# Mutating a minibinder against Csm2

The target is the type III-A CRISPR-associated protein Csm2 from Nostocales.

Target sequence: MNKQDDGQNLQSKPVPKKIITSQASFEPQINENISTRMVKKIDKLSALKEYKTRDLVEDSEELGRELSKKLKTTQIRKFLDAVNRLKAQLADKGFTEEIKSELILLRPKLAYAAARQPGSMDSLQQVLEAAIKKVEDDPDNFKRFVQLIESIIAYHKASGGREQ

Starting minibinder: DDSEEAREELEEIIEELEELIERYEKAMNEIKEALEEVKKENPNGNPHIQAQIEEFEEYFEELVEFKEEYEEAVDEIEEKL

Computed backbone of the complex, before any changes:
């Protein structure tokens, strides 16, 4: 409903139909793009382990396909190495205070990598930052986080993404 | 004609620099918040964690320097508009 009825064409001219469709949130429905949808979904979770595996895989396939156009996995290699090291340590020792501190440090590792290699990581950074916040001190959440990043990378590669 | 094209190019460069500035501010904020949290969880300074804290403090200083360079570049370009 337009609040500007006073400015409406009182000469009985028909309203152009394009105006109606432009109101339908054609902010490019790239705001329905996969990264935005994933962030909204993750933000609503009380814990990352609640991210259903079927949804995670489907979302990761779509995101990986989008990323294959711009992202090289070498751009986030130090971050991925840190995640893999934590995966091994957590499986061996559980949540120690050292591992908890290293989990906290994943956020700045990702942000620093993105800042130093601008332009190619925005969608991935947004999704992973949202997911990291939902890991909290629960190994099941961390397992889901690892599943998420592994799925995104696998579909990035499957879609022809560069691995350098 | 040519001056309008040049102005548009300069405005695009400013937009790119401002995106870099925002990314650096975001990284600086993440480092600051993470270091405060880690120091709370590691008050006696596990040496491995302390070394990482010091490394990120250096990264923070690096980001400040680059951000200032980008801000100066924006100011210089704006003087030409």
């Amino acid at each position: 409903m337009n609040k500007q009825d006073d400015g409406q064409n009182l000469q009985s001219k028909p309203v152009p139909k394009k105006i109606i469709t432009s109101q339908a949130s054609f902010e490019p429905q790239i705001n329905e793009n996969i990264s935005t949808r994933m962030v909204k979904k993750i933000d609503k979770l009380s814990a990352l382990k609640e991210y259903k595996t079927r949804d995670l895989v489907e979302d990761s396939e779509e995101l990986g396909r989008e990323l294959s156009k711009k992202l090289k996995t070498t751009q986030i290699r130090k971050f991925l190495d840190a995640v893999n090291r934590l995966k091994a340590q957590l499986a061996d020792k559980g949540f120690t205070e050292e591992i908890k501190s290293e989990l906290i440090l994943l956020r700045p590792k990702l942000a620093y990598a993105a800042a130093r290699q601008p332009g190619s990581m925005d969608s991935l950074q947004q999704v992973l930052e949202a997911a990291i916040k939902k890991v909290e001190d629960d190994p099941d959440n961390f397992k889901r986080f690892v599943q998420l990043i592994e799925s995104i990378i696998a579909y990035h590669k499957a879609s022809g993404g560069r691995e350098q | 004609d040519d001056s309008e094209e040049a102005r548009e190019e300069l405005e695009e460069i400013i937009e790119e620099l401002e995106e870099l500035i925002e990314r650096y501010e975001k990284a600086m904020n993440e480092i600051k918040e993470a270091l405060e949290e880690v120091k709370k969880e590691n008050p006696n300074g596990n040496p491995h964690i302390q070394a990482q804290i010091e490394e990120f403090e250096e990264y923070f200083e690096e980001l400040v320097e680059f951000k200032e360079e980008y801000e100066e570049a924006v100011d210089e370009i704006e003087e030409k508009l």

Every structure and outcome here comes from comparing computer predictions, and none has been measured.

## 1. E37V+Y59M+L63D

With E37V+Y59M+L63D, the minibinder is predicted to bind far worse than the starting design. Originally, binder Glu37 rests against target Ile104, while binder Tyr59 and Leu63 both meet target Tyr112. The mutant cannot be placed reliably, so its contacts are unknown. Burying a charge at position 63 is a plausible cause, though the mutations are not tested separately. The starting sequence remains the working design.

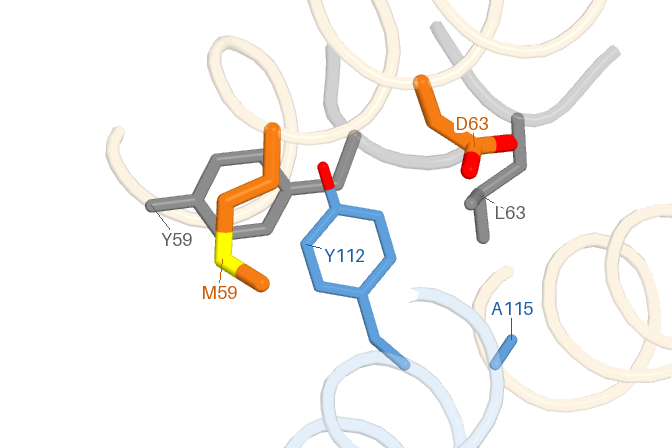
L63D and Y59M beside target Tyr112 and Ala115, with old side chains in gray, new ones in orange and target residues in blue. Only one of the repeated predictions is pictured each time, with dashes for its possible hydrogen bonds; the text counts only contacts that most of the models share.

## 2. E16F

E16F leaves predicted binding about the same. Neither glutamate nor phenylalanine at this spot on the binder's first helix keeps a lasting contact with Csm2, so the ring apparently finds nothing useful to cover. The mutation is dropped.

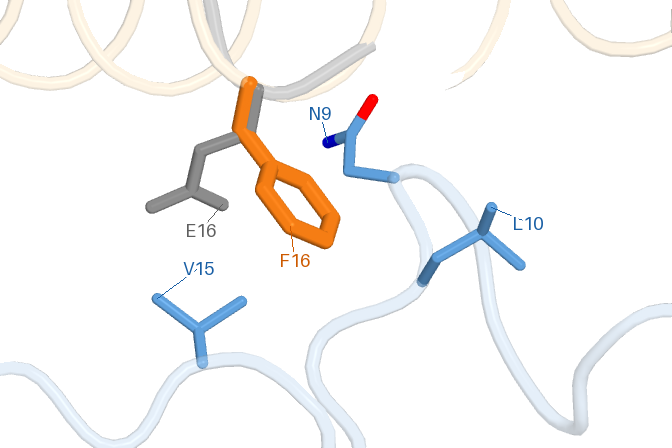
E16F with target Asn9, Leu10 and Val15, the old binder overlaid on the new pose.

## 3. E62T

E62T is predicted to impair binding. Glu62, on the binder's second helix, lies against target Tyr112, hydrogen-bonds to it and forms a salt bridge with target Arg116. Threonine only grazes the two. It has no charge and probably lacks the reach to replace those interactions, so Glu62 stays.

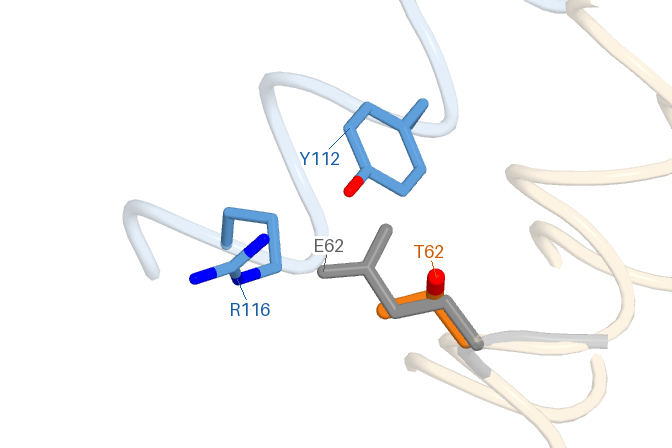
E62T with target Tyr112 and Arg116, the old binder overlaid on the new pose.

## 4. L35R

The L35R design is expected to bind about as well as the working design. Binder Leu35, in the first helix, only brushes target Leu105, and arginine finds no regular partner. Binder Ile31 also loses its contact with target Pro108, at no evident cost. Leucine is retained.

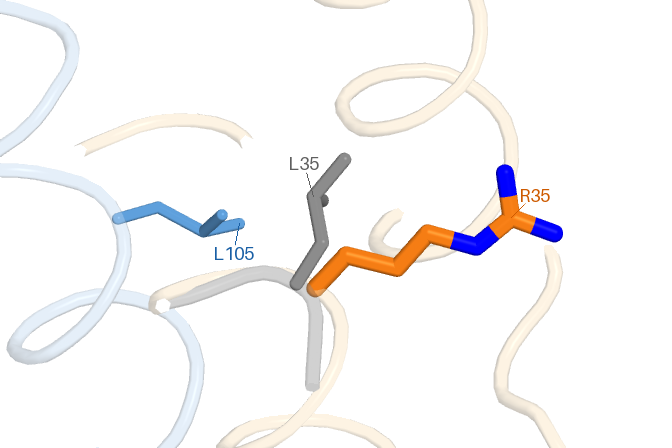
L35R beside target Leu105.

## 5. E30K+F56H+E62K

E30K+F56H+E62K is expected to make a weaker binder. In the binder's first helix, Glu30 pairs with target Arg107 but sits near the like charge of target Glu129. Lys30 forms its salt bridge with Glu129 instead, and still touches target Ala111.

In the second helix, His56 keeps phenylalanine's contacts with target Pro108 and Lys109 but loses Leu105. Binder Lys62 gives up the hydrogen bond to target Tyr112 and the salt bridge to target Arg116. That loss echoes E62T and may explain the result, although the other mutations could contribute. None is kept.

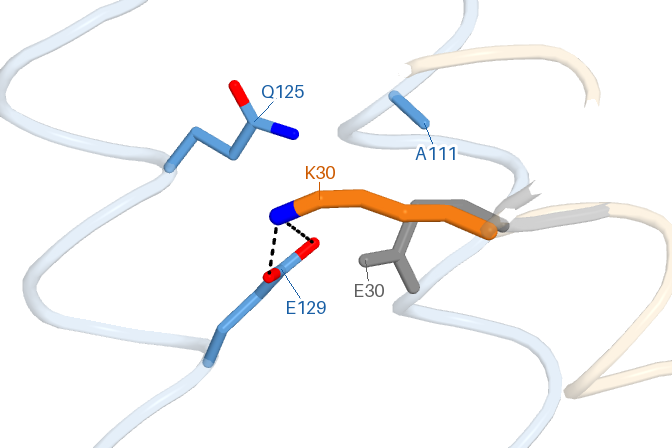
E30K with target Ala111, Gln125 and Glu129, the old binder overlaid on the new pose.

## 6. L35A

L35A is predicted to impair binding severely, and is discarded. The binder's glancing contact with target Leu105 disappears, while target Ser101 loses its packing with binder Ile49 and gains a hydrogen bond with binder Asn42. These small changes hardly explain so large an effect. Since arginine is tolerated here, a long side chain may be needed to support the binder's own helices.

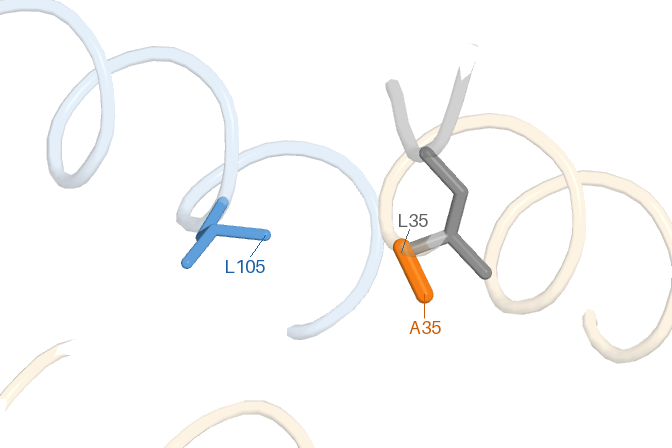
L35A beside target Leu105.

## 7. L63F

The L63F design is predicted to bind worse. Leu63, in the binder's second helix, sits against target Tyr112, and phenylalanine reaches both that residue and target Ala115. More contact is therefore no guarantee of a better fit. Perhaps the rigid ring is too bulky for this spot. Leu63 stays.

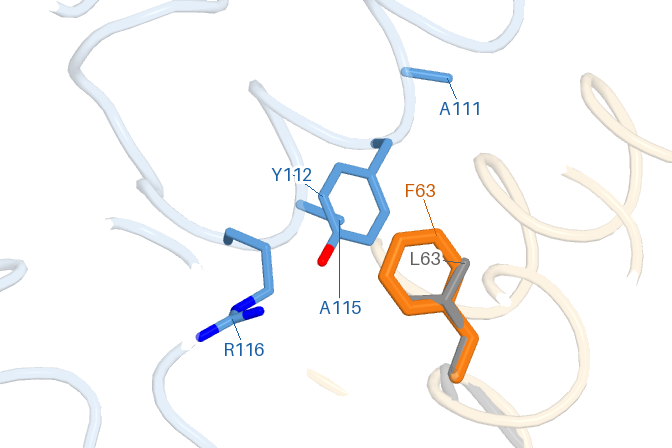
L63F with target Ala111, Tyr112, Ala115 and Arg116, the old binder overlaid on the new pose.

## 8. F56L

F56L is predicted to improve binding. From the binder's second helix, leucine meets the same target residues as phenylalanine: Leu105, Pro108 and Lys109. The contacts alone do not explain the gain, but a smaller, more flexible hydrophobic side chain may settle more comfortably among them. F56L joins the working design.

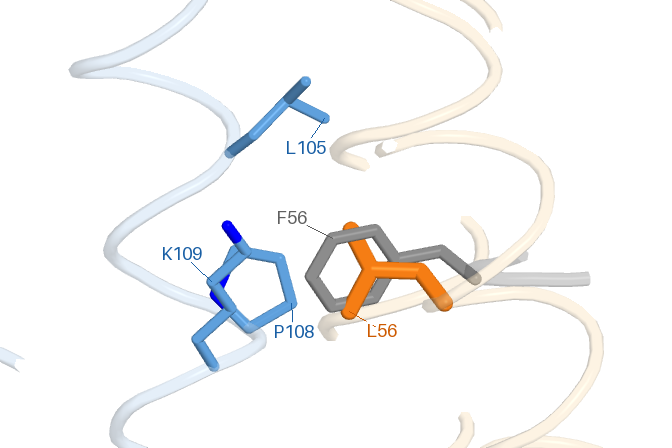
F56L among target Leu105, Pro108 and Lys109.

## 9. E37A

Adding E37A to the new working design has little effect on predicted binding. Binder Glu37 leans on target Ile104, a contact that alanine does not maintain. Elsewhere, binder Phe66 picks up target Lys13. The contact from position 37 seems dispensable, but removing it brings no benefit, and the mutation is left out.

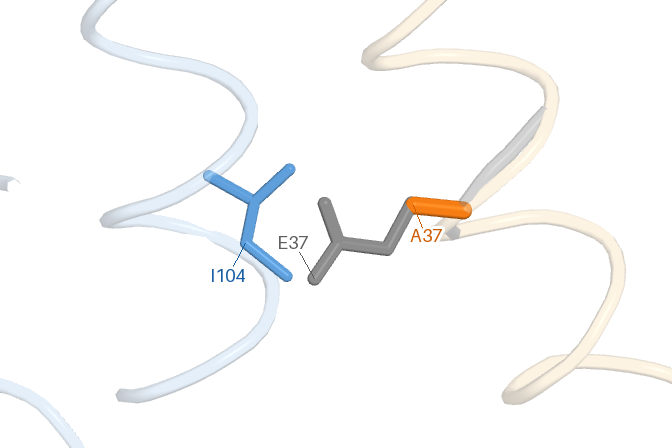
E37A with target Ile104, the old binder overlaid on the new pose.

## 10. Y24F

Y24F is expected to give neither a stronger nor a weaker binder. Tyr24, in the binder's first helix, covers target Ala115 and, in the working design, hydrogen-bonds to target Arg116. Phenylalanine, lacking the hydroxyl, keeps only the packing. The pose shifts and binder Gln52 gains a hydrogen bond to target Glu102, possibly offsetting the loss. Tyrosine is retained.

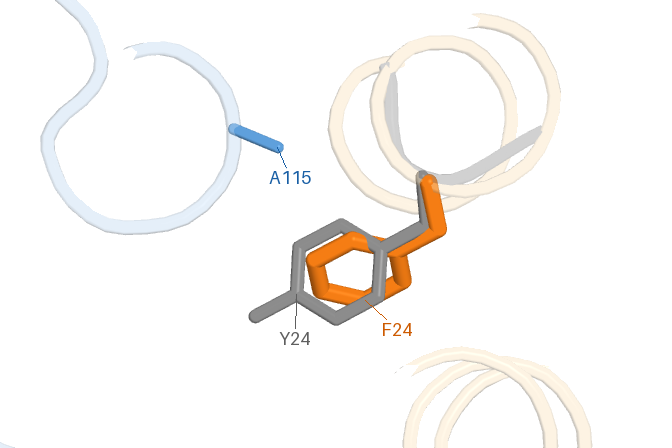
Y24F with target Ala115, the old binder overlaid on the new pose.

## 11. A34S+H48R+F66D

The A34S+H48R+F66D design is expected to be a stronger binder. In the binder's first helix, Ser34 touches target Pro108 just as alanine does. In the second, His48 hydrogen-bonds to target Arg85 and Glu102. Its replacement, Arg48, still lies against both and forms a salt bridge with Glu102, despite the nearby positive charge of Arg85. Farther along, binder Asp66 trades phenylalanine's packing against target Arg116 for a salt bridge.

Binder Glu30 also gains packing against target Arg107, and binder Gln52 a hydrogen bond to target Glu102. Matching charges at both ends of the interface is a likely reason for the gain, though no single mutation can be credited. All three enter the working design alongside F56L.

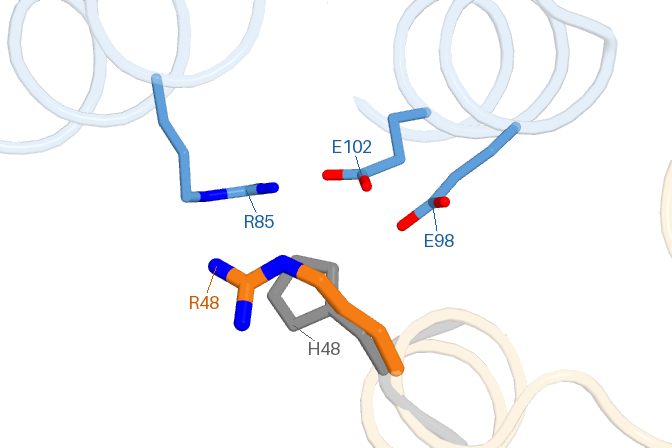
H48R with target Arg85, Glu98 and Glu102, the old binder overlaid on the new pose.

## 12. I49W

With I49W, the design is predicted to bind much worse. Ile49, in the binder's second helix, fits against target Glu98, Ser101 and Glu102. Tryptophan leaves Glu98 and reaches target Leu105, which loses its contact with binder Leu56. The large ring may be crowding a well-fitted patch, and the mutation is dropped.

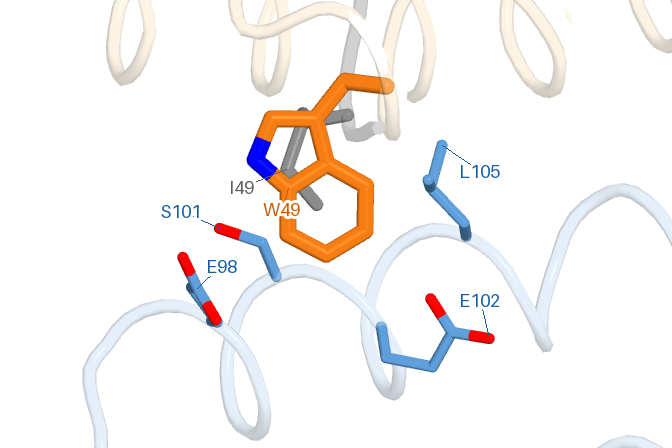
I49W among target Glu98, Ser101, Glu102 and Leu105.

## 13. A6Q+E12Q+E30L

Predicted binding holds steady with A6Q+E12Q+E30L. Binder positions 6 and 12, in the first helix, have no persistent target contact before or after. Binder Leu30 still lies against target Arg107 and Pro108, but loses Ala111 and the salt bridge to Arg107. It also removes a negative charge near target Glu129, and binder Gln52 gains contact with target Lys109, so gains and losses may cancel. The working design is unchanged.

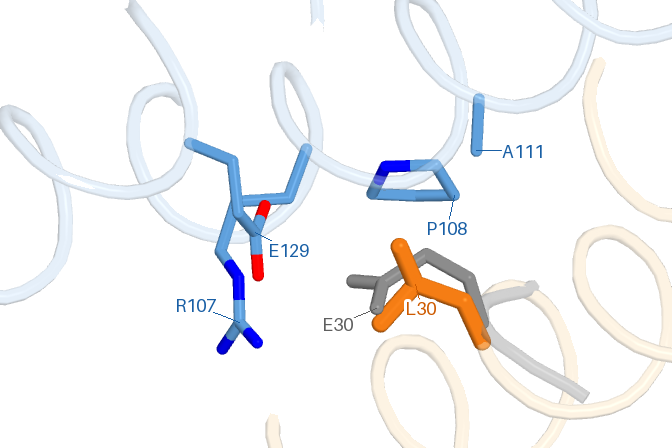
E30L with target Arg107, Pro108, Ala111 and Glu129, the old binder overlaid on the new pose.

## 14. I13L

I13L is predicted to neither improve nor impair binding. This swap between similar hydrophobic residues is in the binder's first helix, and neither version engages Csm2 consistently. A hydrogen bond appears between binder Ser34 and target Arg107 without evident benefit. Ile13 stays.

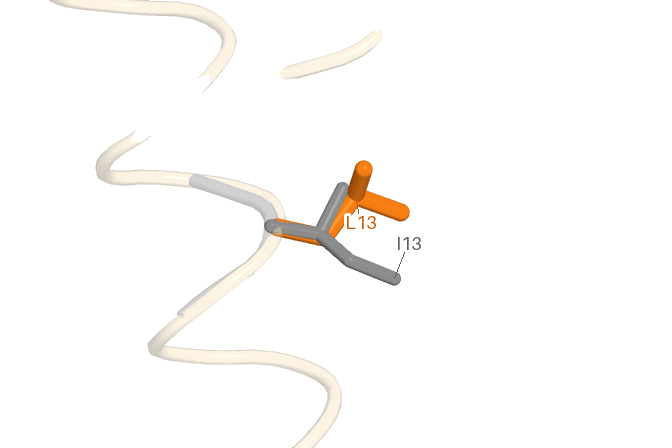
I13L, the old binder overlaid on the new pose, with no target residue near enough to draw.

## 15. E16F+E30F+Y59D

E16F+E30F+Y59D is predicted to impair binding. Binder Phe16 now finds target Val15 and Pro16, where glutamate has no stable partner, and binder Ile49 gains target Leu105. Binder Phe30 keeps the packing against target Arg107, Pro108 and Ala111, but loses both the Arg107 salt bridge and the repulsion from Glu129.

Binder Asp59 touches target Tyr112, as tyrosine does. Holding a charge against that ring could be costly, but the contacts do not single out a cause. All three mutations are dropped.

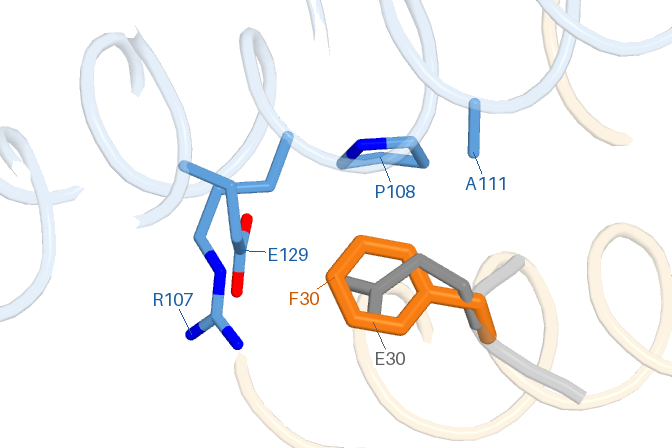
E30F among target Arg107, Pro108, Ala111 and Glu129.

## 16. E41T

E41T makes no clear difference to predicted binding. Glu41, in the binder's first helix, lies near the like charge of target Glu97. Threonine removes that pairing and just skims target Ser101, while binder Glu16 gains contact with target Lys17. The repulsion was probably mild, perhaps screened by water. The mutation is not adopted.

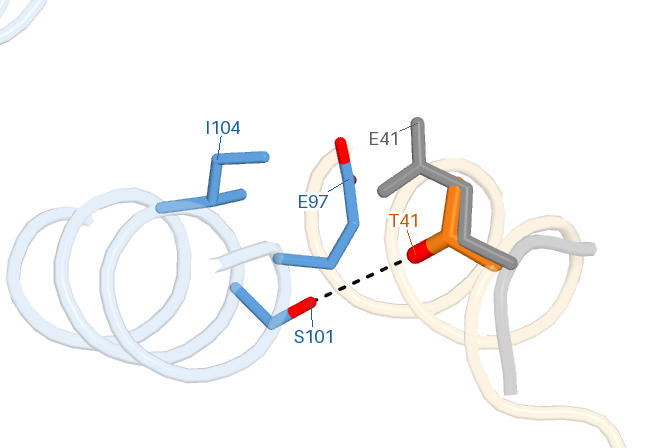
E41T near target Glu97, Ser101 and Ile104.

## 17. Y59Q

The Y59Q design is expected to be a comparable binder. Glutamine takes over tyrosine's contact with target Tyr112, suggesting that this second-helix position needs no aromatic ring. Elsewhere, binder Glu16 hydrogen-bonds to the backbone of target Lys18, binder Ser34 hydrogen-bonds to target Arg107, and binder Ile49 reaches target Leu105. With no net gain, Tyr59 stays.

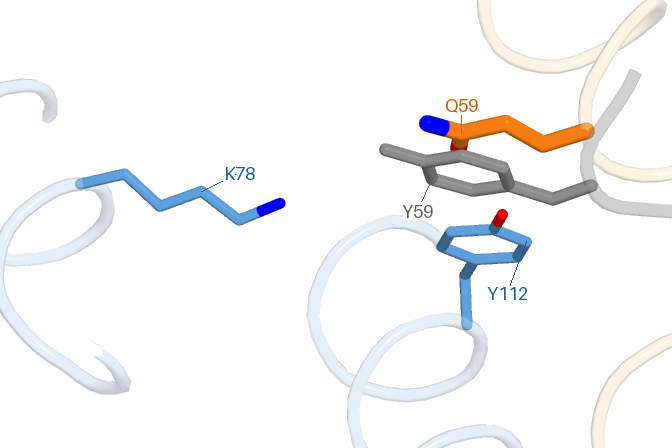
Y59Q near target Lys78 and Tyr112.

## 18. A6Q

On its own, A6Q is predicted to leave binding essentially unchanged. Position 6 lies early in the binder's first helix, where neither alanine nor glutamine makes lasting contact with the target. The mutation is not carried forward.

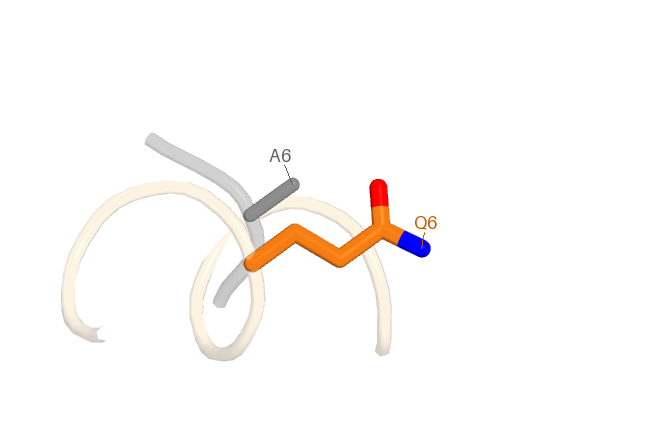
A6Q, with no target residue near enough to draw.

## The resulting minibinder

The best overall is design 11, which carries A34S+H48R+F56L+F66D and is predicted to bind far better than the start, with a confidently modelled interface.

Final sequence: DDSEEAREELEEIIEELEELIERYEKAMNEIKESLEEVKKENPNGNPRIQAQIEELEEYFEELVEDKEEYEEAVDEIEEKL

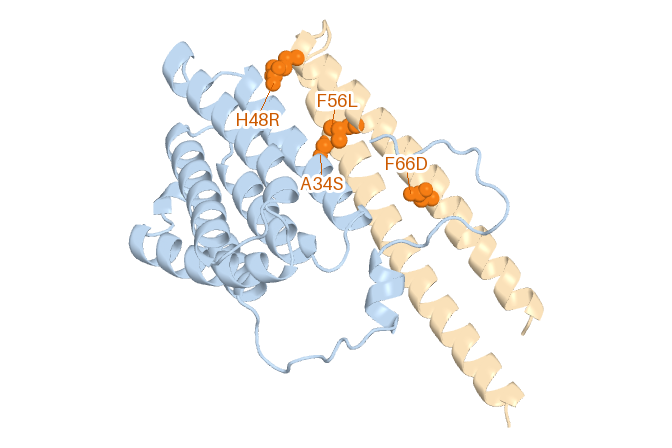
The final complex, with Csm2 in pale blue, the binder in pale orange and the A34S+H48R+F56L+F66D side chains as orange spheres.

## What Csm2 wants from a binder

The predictions favor two helices laid along the target's helical surface from Glu98 to Arg116. The binder's first helix supplies Tyr24, Ala27, Ile31 and Ser34 against target Ala115, Ala111 and Pro108, and Val38 against target Ile104 and Leu105. On the second, medium-sized hydrophobic side chains fare best among those tried: binder Ile49 by target Ser101, binder Leu56 by target Leu105 and Pro108, and binder Leu63 by target Tyr112. A larger aromatic residue does worse at each of these three positions.

Around this core, the predictions favor complementary polar groups. Binder Arg48 pairs with target Glu102 and binder Asp66 with target Arg116, though their benefit is seen only jointly with Ser34. Binder Arg23 pairs with target Asp122, and binder position 62 prefers glutamate, which hydrogen-bonds to target Tyr112. Binder positions 24, 30, 37, 41 and 59 each tolerate at least one substitution.

The changes to avoid, by these predictions, are adding bulk to that core, replacing binder Glu62 with threonine or lysine, and trimming binder Leu35 to alanine. Aspartate at binder position 59 or 63 is also suspect, although it appears only alongside other mutations.